Researcher: The target is a polymorphic toxin type 15 domain-containing protein from Methylobacterium ajmalii: MSGCRSELICFDPGKYDEIEYRRQLKIQQDGINAKSSCKNKNDIERYDNFTPQEKRRQRERADYENDEYFTPNYLLRHHGFSMNGKDALHRIDMVAGGYEKDFADMGDSKINQSIGPSWRADSCKGKLKRYADEMCSKGCRMSVTIDICESVLDNGQIA

The starting minibinder is: MEISQKIFDKVFDELADELDKKYPAVNPNYDGSSGSEYETENDKKFRAEFAELFIKRQKEEKAKE

Folding the sequences together gives this model.
Amino acid sequence: MSGCRSELICFDPGKYDEIEYRRQLKIQQDGINAKSSCKNKNDIERYDNFTPQEKRRQRERADYENDEYFTPNYLLRHHGFSMNGKDALHRIDMVAGGYEKDFADMGDSKINQSIGPSWRADSCKGKLKRYADEMCSKGCRMSVTIDICESVLDNGQIA
Amino acid sequence: MEISQKIFDKVFDELADELDKKYPAVNPNYDGSSGSEYETENDKKFRAEFAELFIKRQKEEKAKE
């Protein structure tokens, strides 16, 4: 079977601003598609193989190792002043195969903190992992679209 | 205050080791996400106490230079 295919992964934006939500998803989509399918597979497995303690430590390190993407006042804002509602955004969330020091931009913190946990769903991380496994086994490249579930219906289905 | 990567890493690892013993990460399903239903009270205490101590410990370590 030729077997190379695209995949669609969607997130529920809830009540959050959809423009910023899509922007943050696009960052991760581009990061994932820039890696080979086998590297995506291995990177997801890397994080899956961390103990809960290692995952907690990596999350904590990410919260404090953001100097490259914050203004000179990051430590003051983080520890005594408003962060203006912004987080450093990983290029790919670690749960989805990203690396703890690989940041791509700054973005709305509430949306970032919604997307991260949402990866746990089988329809998100599980689907990504199965897709990467399949494409790796077939020698295919990644071609994933990561968007809002409403957009998924608009793009792939007739209402 | 300027903190070198060496001081950052040293203090981070030492504090994390200390707090891992005090507040073990006990839920095998924990995926690193804050606000997760799998985040335990230990994880919350770890995060809160880490935030209380990390800057102070970095300053103490820098003062040794």
């Amino acid at each position: 079977m030729s077997g190379c295919r695209s995949e669609l992964i969607c997130f529920d934006p809830g009540k959050y601003d959809e423009i910023e939500y899509r922007r943050q998803l696009k960052i991760q989509q581009d990061g994932i598609n820039a890696k080979s399918s086998c590297k995506n597979k291995n990177d997801i497995e890397r994080y899956d193989n961390f103990t809960p303690q290692e995952k907690r430590r990596q999350r904590e390190r990410a919260d404090y190792e953001n100097d490259e993407y914050f203004t000179p006042n990051y430590l003051l804002r983080h520890h005594g002043f408003s962060m203006n509602g912004k987080d450093a955004l990983h290029r790919i969330d670690m749960v989805a195969g990203g690396y703890e020091k690989d940041f791509a931009d700054m973005g709305d913190s509430k949306i970032n903190q919604s997307i991260g946990p949402s990866w746990r769903a089988d329809s998100c991380k599980g689907k990504l992992k199965r897709y990467a496994d399949e494409m790796c086994s077939k020698g295919c490249r990644m071609s994933v679209t990561i968007d809002i579930c409403e957009s998924v219906l608009d793009n792939g289905q007739i209402a | 205050m300027e903190i070198s990567q060496k001081i950052f890493d040293k203090v981070f690892d030492e504090l994390a080791d200390e707090l891992d013993k005090k507040y073990p990460a006990v839920n095998p399903n924990y995926d690193g996400s804050s606000g997760s239903e799998y985040e335990t009270e230990n994880d919350k205490k770890f995060r809160a106490e880490f935030a209380e101590l990390f800057i102070k410990r970095q300053k103490e370590e820098k003062a040794k230079e």

What is the site like?

Modeller: It is largely helical and rich in arginine, including the target's R56, R57, R59 and R61, with Y64 on an adjoining loop. The binder presents two helices and a long connecting loop. All structures and effects here are model predictions, plausible but untested.

Researcher: The starting binder is our template. What about D to S at position 20, in the first helix, and D to E at 31, in the loop?

Modeller: Predicted affinity is unchanged. S20 gives up salt bridges to the target's R56 and R57, and E31 loses one to R120. The binder's D13 picks up R57, perhaps compensating.

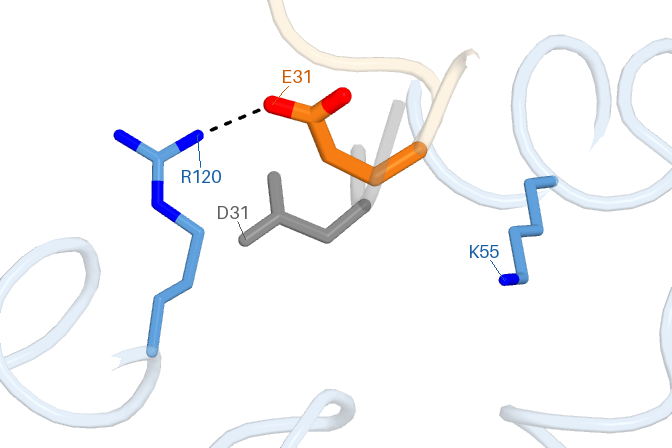
D to E at 31 near the target's K55 and R120, with the old side chain gray, the new orange and target residues blue. Dashes in these pictures mark polar contacts in a single prediction; the description keeps to bonds found in a majority of the models.

Researcher: And F to M at position 50, in the second helix?

Modeller: No change is expected, so the template stays. Phenylalanine lies against the target's E60 and Y64, while methionine keeps only Y64, apparently enough.

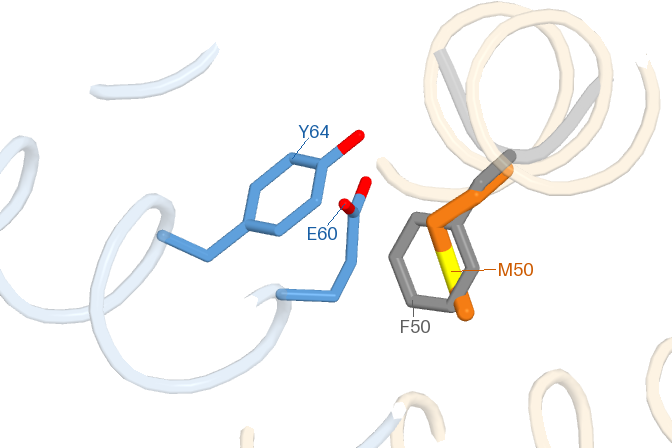
F to M at 50 with the target's E60 and Y64, the old binder overlaid on the new pose.

Researcher: Suppose we combine D to N at 20, Y to F at loop position 23, and A to G at 51, in the second helix?

Modeller: Predicted affinity holds steady. N20 trades its salt bridges for a hydrogen bond to the target's R56. Position 23 bonds to R56 through backbone, which needs no tyrosine hydroxyl, and 51 still only grazes the target's Y64.

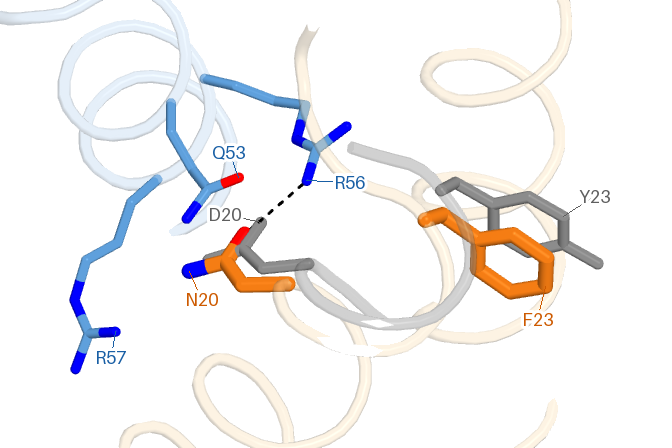
D to N at 20 and Y to F at 23, with the target's Q53, R56 and R57.

Researcher: What about D to S at 20 with A to I at 51?

Modeller: That is expected to make no difference. I51 reaches the target's H79, and the binder's D13 again takes up R57 as S20 releases it. The charge at 20 looks dispensable.

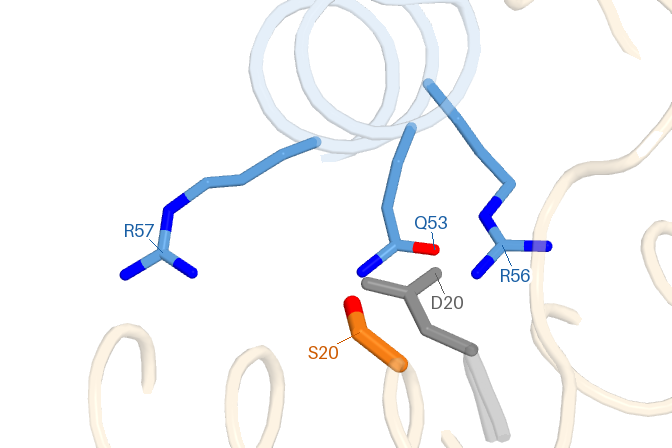
D to S at 20 with the target's Q53, R56 and R57.

Researcher: How about F to N at 8 and D to G at 17, in the first helix, with N to R at loop position 27?

Modeller: This step is expected to hurt, and the binder cannot be placed reliably. It removes a ring resting on the target's Y64 and E65, removes a salt bridge to R57, and adds positive charge near an arginine-rich surface. Any could be responsible.

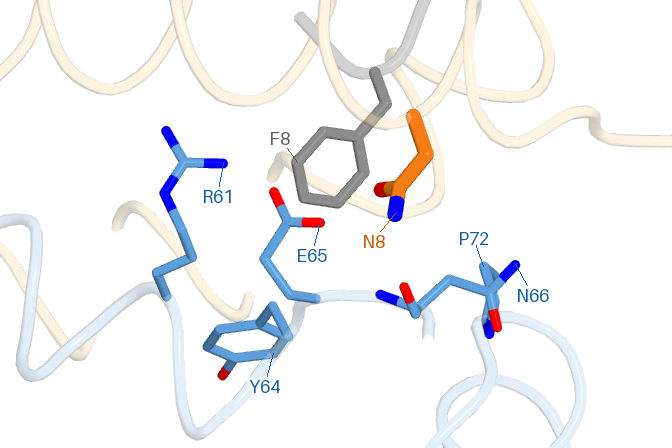
F to N at 8 with the target's R61, Y64, E65, N66 and P72.

Researcher: Within the loop, what of N to D at 29, D to Y at 31 and S to T at 36?

Modeller: Together they are expected to enhance affinity, and become the template. Y31 exchanges a salt bridge with the target's R120 for contact with K55 and R56, whose long side chains suit an aromatic ring. D29 now touches the target's R120, and T36 its R77. The credit cannot be divided.

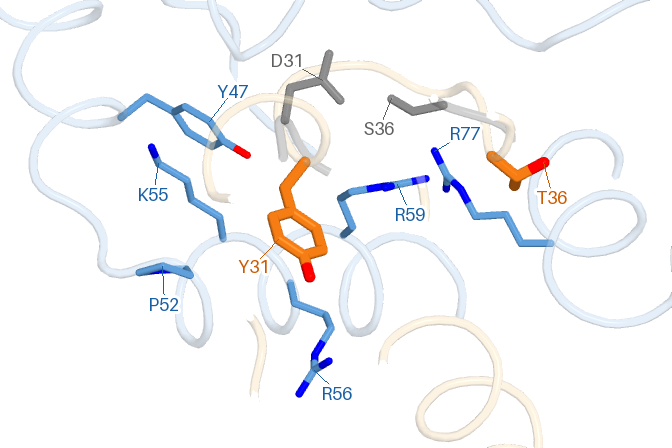
D to Y at 31 and S to T at 36 with the target's Y47, K55, R56, R59 and R77, the old binder overlaid on the new pose.

Researcher: And A to Q at 16, in the first helix, with D to W at 17 and T to K at 36?

Modeller: Predicted affinity is much lower, with no dependable arrangement. A16 and D17 both meet the target's R57, so larger residues may crowd it while removing its acidic partner. K36 could also repel the target's R77.

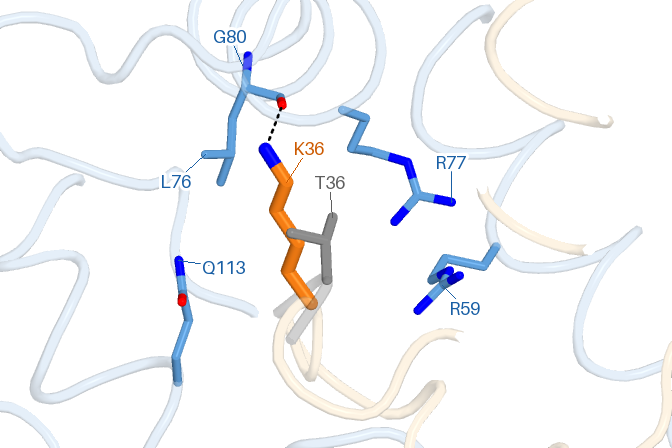
T to K at 36 with the target's R59, L76, R77 and Q113.

Researcher: What about F to I at 12, in the first helix, and Y to L at loop position 38?

Modeller: The prediction is level. I12 keeps the target's R61 but loses E60, and L38 leaves P117 and just brushes R120. Aliphatic replacements seem tolerable here.

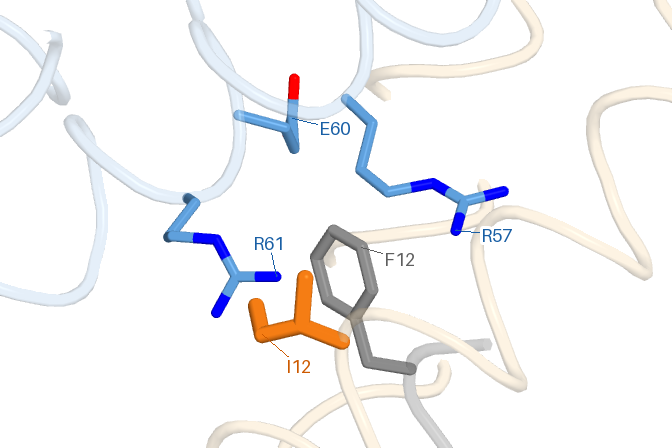
F to I at 12 with the target's R57, E60 and R61.

Researcher: Then A to E at 16, D to Y at 17 and Y to Q at 31?

Modeller: They are expected to reduce affinity sharply, leaving the placement uncertain. Even with an acid offered at 16, disturbing the pair facing the target's R57 may be costly. The ring against its K55 and R56 also goes.

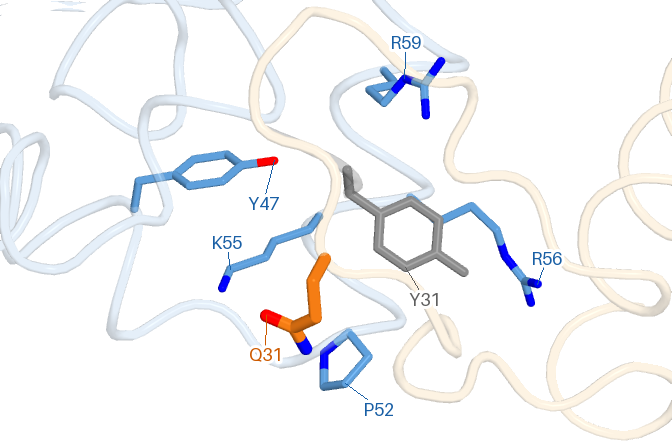
Y to Q at 31 with the target's Y47, K55, R56 and R59, the variant overlaid on the earlier pose.

Researcher: How do D to Q at 9, in the first helix, and D to W at 29 fare?

Modeller: Neither gain nor loss is predicted. D9 attracts the target's R61 but sits near its like-charged E65. Neutral glutamine hydrogen-bonds to both, plausibly an even trade. W29 maintains contact with the target's R120.

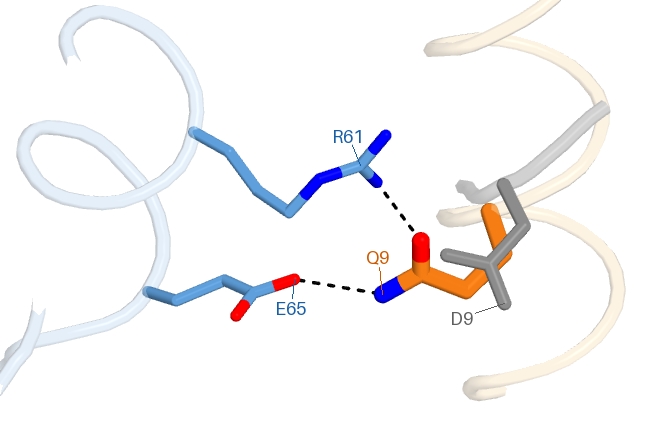
D to Q at 9 with the target's R61 and E65.

Researcher: In the second helix, what about F to I at 46 and F to V at 54?

Modeller: That is expected to hurt badly, and no trustworthy pose emerges. The template's F46 lies across the target's R56 and E60, and F54 against Y64. Shorter, branched side chains may leave a gap at either place.

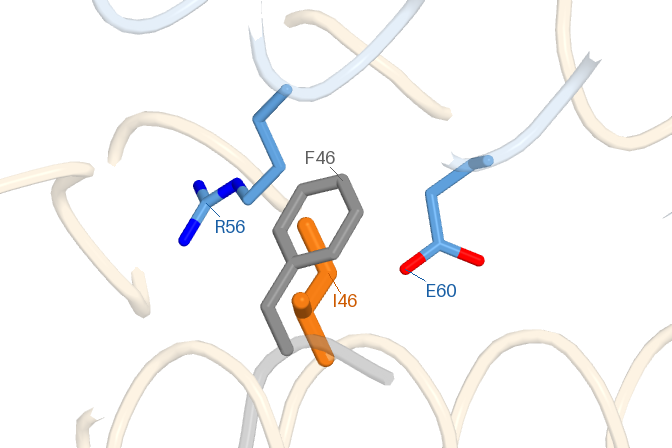
F to I at 46 with the target's R56 and E60.

Researcher: And D to F at 20, E to D at loop position 39, and A to S at 51?

Modeller: Predicted affinity is lower. D39 retains the salt bridge to the target's R59, and S51 makes a backbone hydrogen bond with Y64. F20 lies against the target's Q53, R56 and R57 without pairing charges, while the binder's A16 and Y23 lose contacts. Since serine and asparagine are tolerated at 20, bulk is a possible cause.

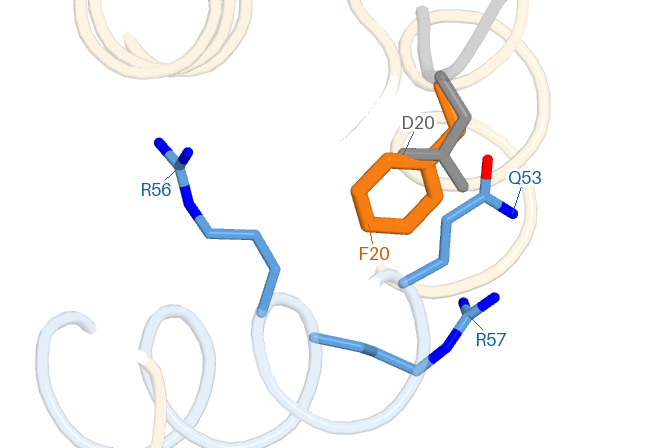
D to F at 20 with the target's Q53, R56 and R57.

Researcher: What happens with A to V at 16, Y to L at 23 and F to V at 46?

Modeller: A large drop in affinity is predicted, with the binder's position unresolved. Both rings beside the target's R56 disappear, and a branched residue replaces alanine against R57. Positions 16 and 46 recur in poor variants, though never alone.

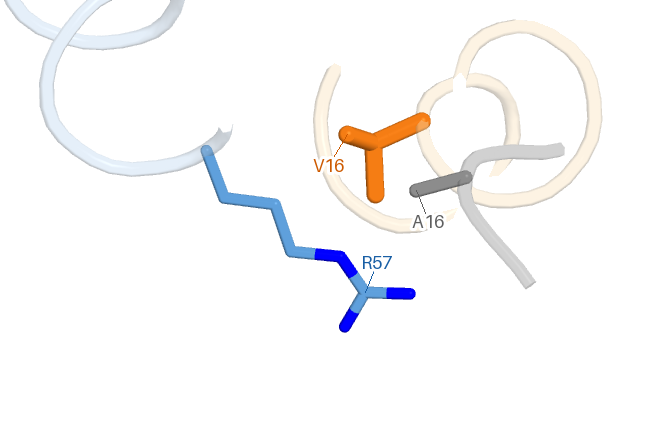
A to V at 16 with the target's R57.

Researcher: How about G to W at loop position 35, with E to D at 39?

Modeller: The pair is expected to help and becomes the template. W35 loses glycine's backbone bond to the target's R59 and only skims Q113, while D39 stays paired with R59. The gain may be indirect: the binder's D29 now forms a salt bridge with the target's K55, and Y30 rests against P52 and K55.

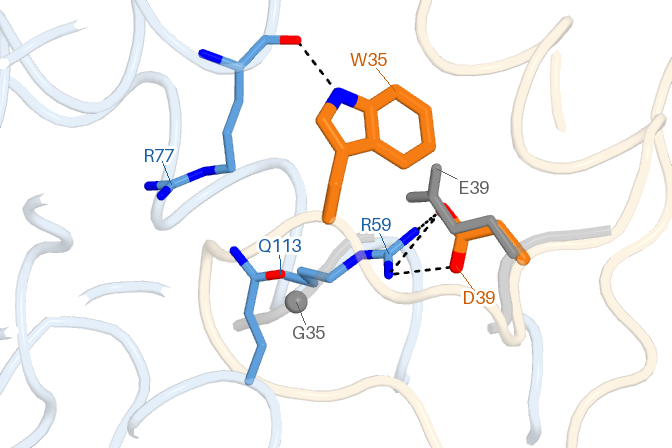
G to W at 35 and E to D at 39, with the target's R59, R77 and Q113.

Researcher: And P to Q at loop position 28?

Modeller: Predicted affinity stays put, as does the template. Either residue makes a backbone hydrogen bond with the target's K55, so the side chain probably matters little.

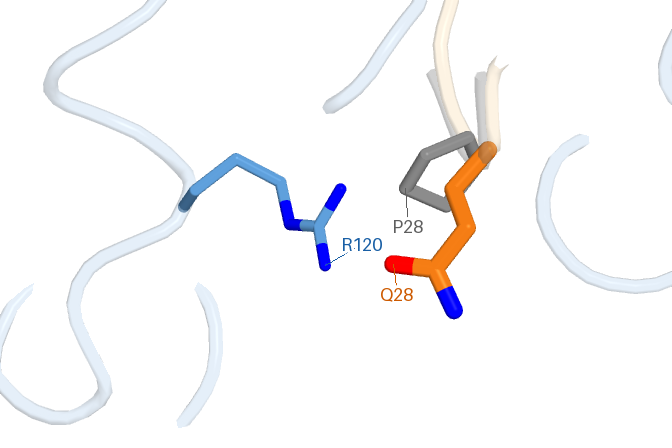
P to Q at 28 with the target's R120.

Researcher: What about F to I at 8 and F to M at 50, plus I to V at 55 in the second helix?

Modeller: Predicted affinity is higher, making this the template. I8 and M50 keep the target's Y64 while releasing E65 and E60 respectively, and V55 has no steady contact. The binder's F12 now reaches Y64, D9 pairs with the target's K101, and S33 bonds to its A88 backbone. Slimmer side chains may allow closer seating, although methionine alone is neutral in the earlier step.

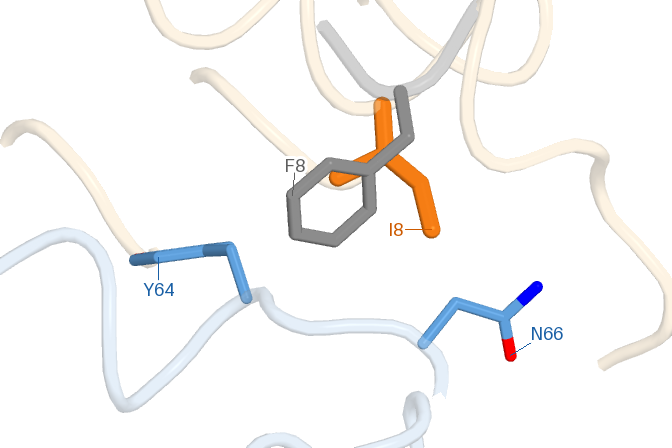
F to I at 8 with the target's Y64 and N66, the old binder overlaid on the new pose.

Researcher: Then I to V at 8, Y to Q at loop position 30, and A to H at 51?

Modeller: These are expected to reduce affinity, and the binder shifts. V8 keeps the target's Y64 and H51 adds Y74. But Y30 nestles among the target's P52, K55, R56 and R59, whereas glutamine merely brushes R59. Losing that ring is the likeliest cause.

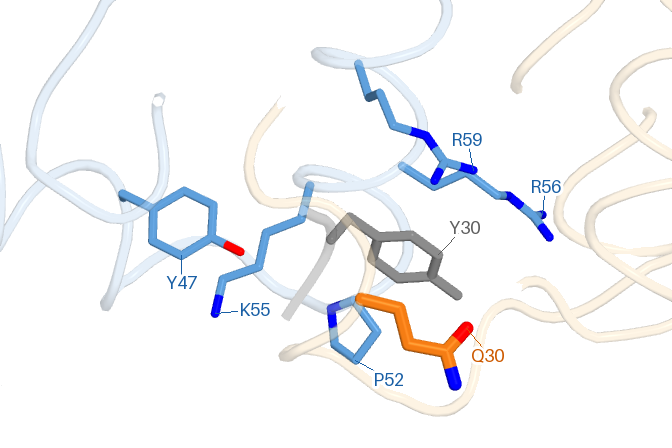
Y to Q at 30 with the target's Y47, P52, K55, R56 and R59.

Researcher: What of Y to N at 23, W to Y at 35, and E to N at 52, in the second helix?

Modeller: Predicted affinity is far lower. N23 keeps the backbone bond to the target's R56, Y35 gains contact with Q113, G116 and P117, and N52 stays clear. However, the pose moves, and the binder's P28 and D29 lose their bonds to the target's K55. The ring at 23 may brace the loop, but the contacts do not settle that.

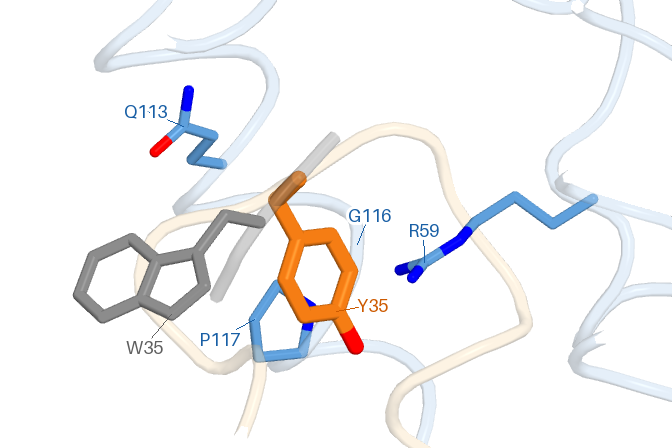
W to Y at 35 with the target's R59, Q113, G116 and P117.

Researcher: And F to V at 54 by itself?

Modeller: This swap is expected to enhance affinity, and is kept. Both side chains touch the target's Y64, so the contacts leave the gain unexplained. It does point to position 46 in the earlier paired swap, although the template differs.

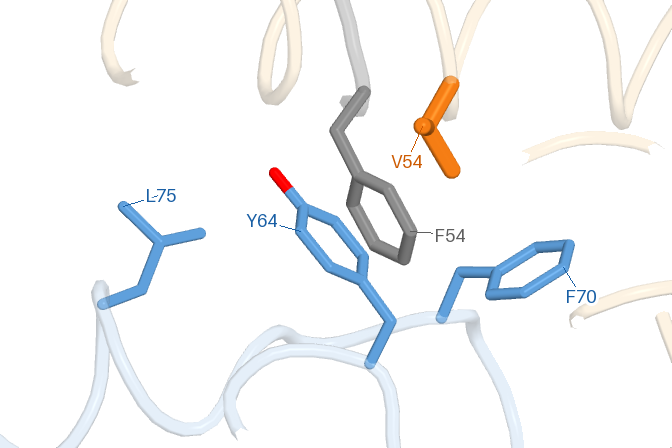
F to V at 54 with the target's Y64, F70 and L75.

Researcher: Which design is best overall?

Modeller: That one, with a confidently modelled interface and much higher predicted affinity than the start. It carries I8, D29, Y31, W35, T36, D39, M50, V54 and V55: MEISQKIIDKVFDELADELDKKYPAVNPDYYGSSWTEYDTENDKKFRAEMAELVVKRQKEEKAKE

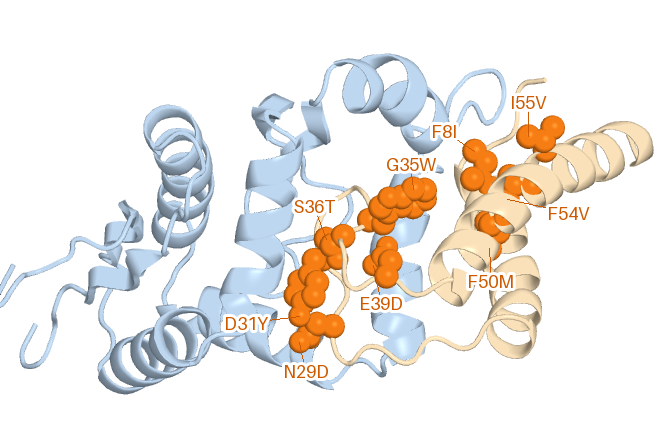
The final complex, target pale blue and binder pale orange, with side chains that differ from the start as orange spheres.

Researcher: So what does this target want from a binder?

Modeller: The predictions favor acids facing its basic residues: binder D13 at R61, D17 at R57, D29 at K55, D39 at R59 and D43 at R56. They favor binder rings along the same surface, with F46 over the target's R56 and E60, Y30 among P52, K55, R56 and R59, and Y31 against P117 and R120. Around the target's Y64, they favor moderately sized hydrophobic residues at binder positions 8, 50 and 54, alongside F12.

They disfavor enlarging the binder's A16, removing the acid at 17, adding bulk at 20, and losing the rings at 23, 30 or 46. Each of those cautions is an inference from swaps made in combination.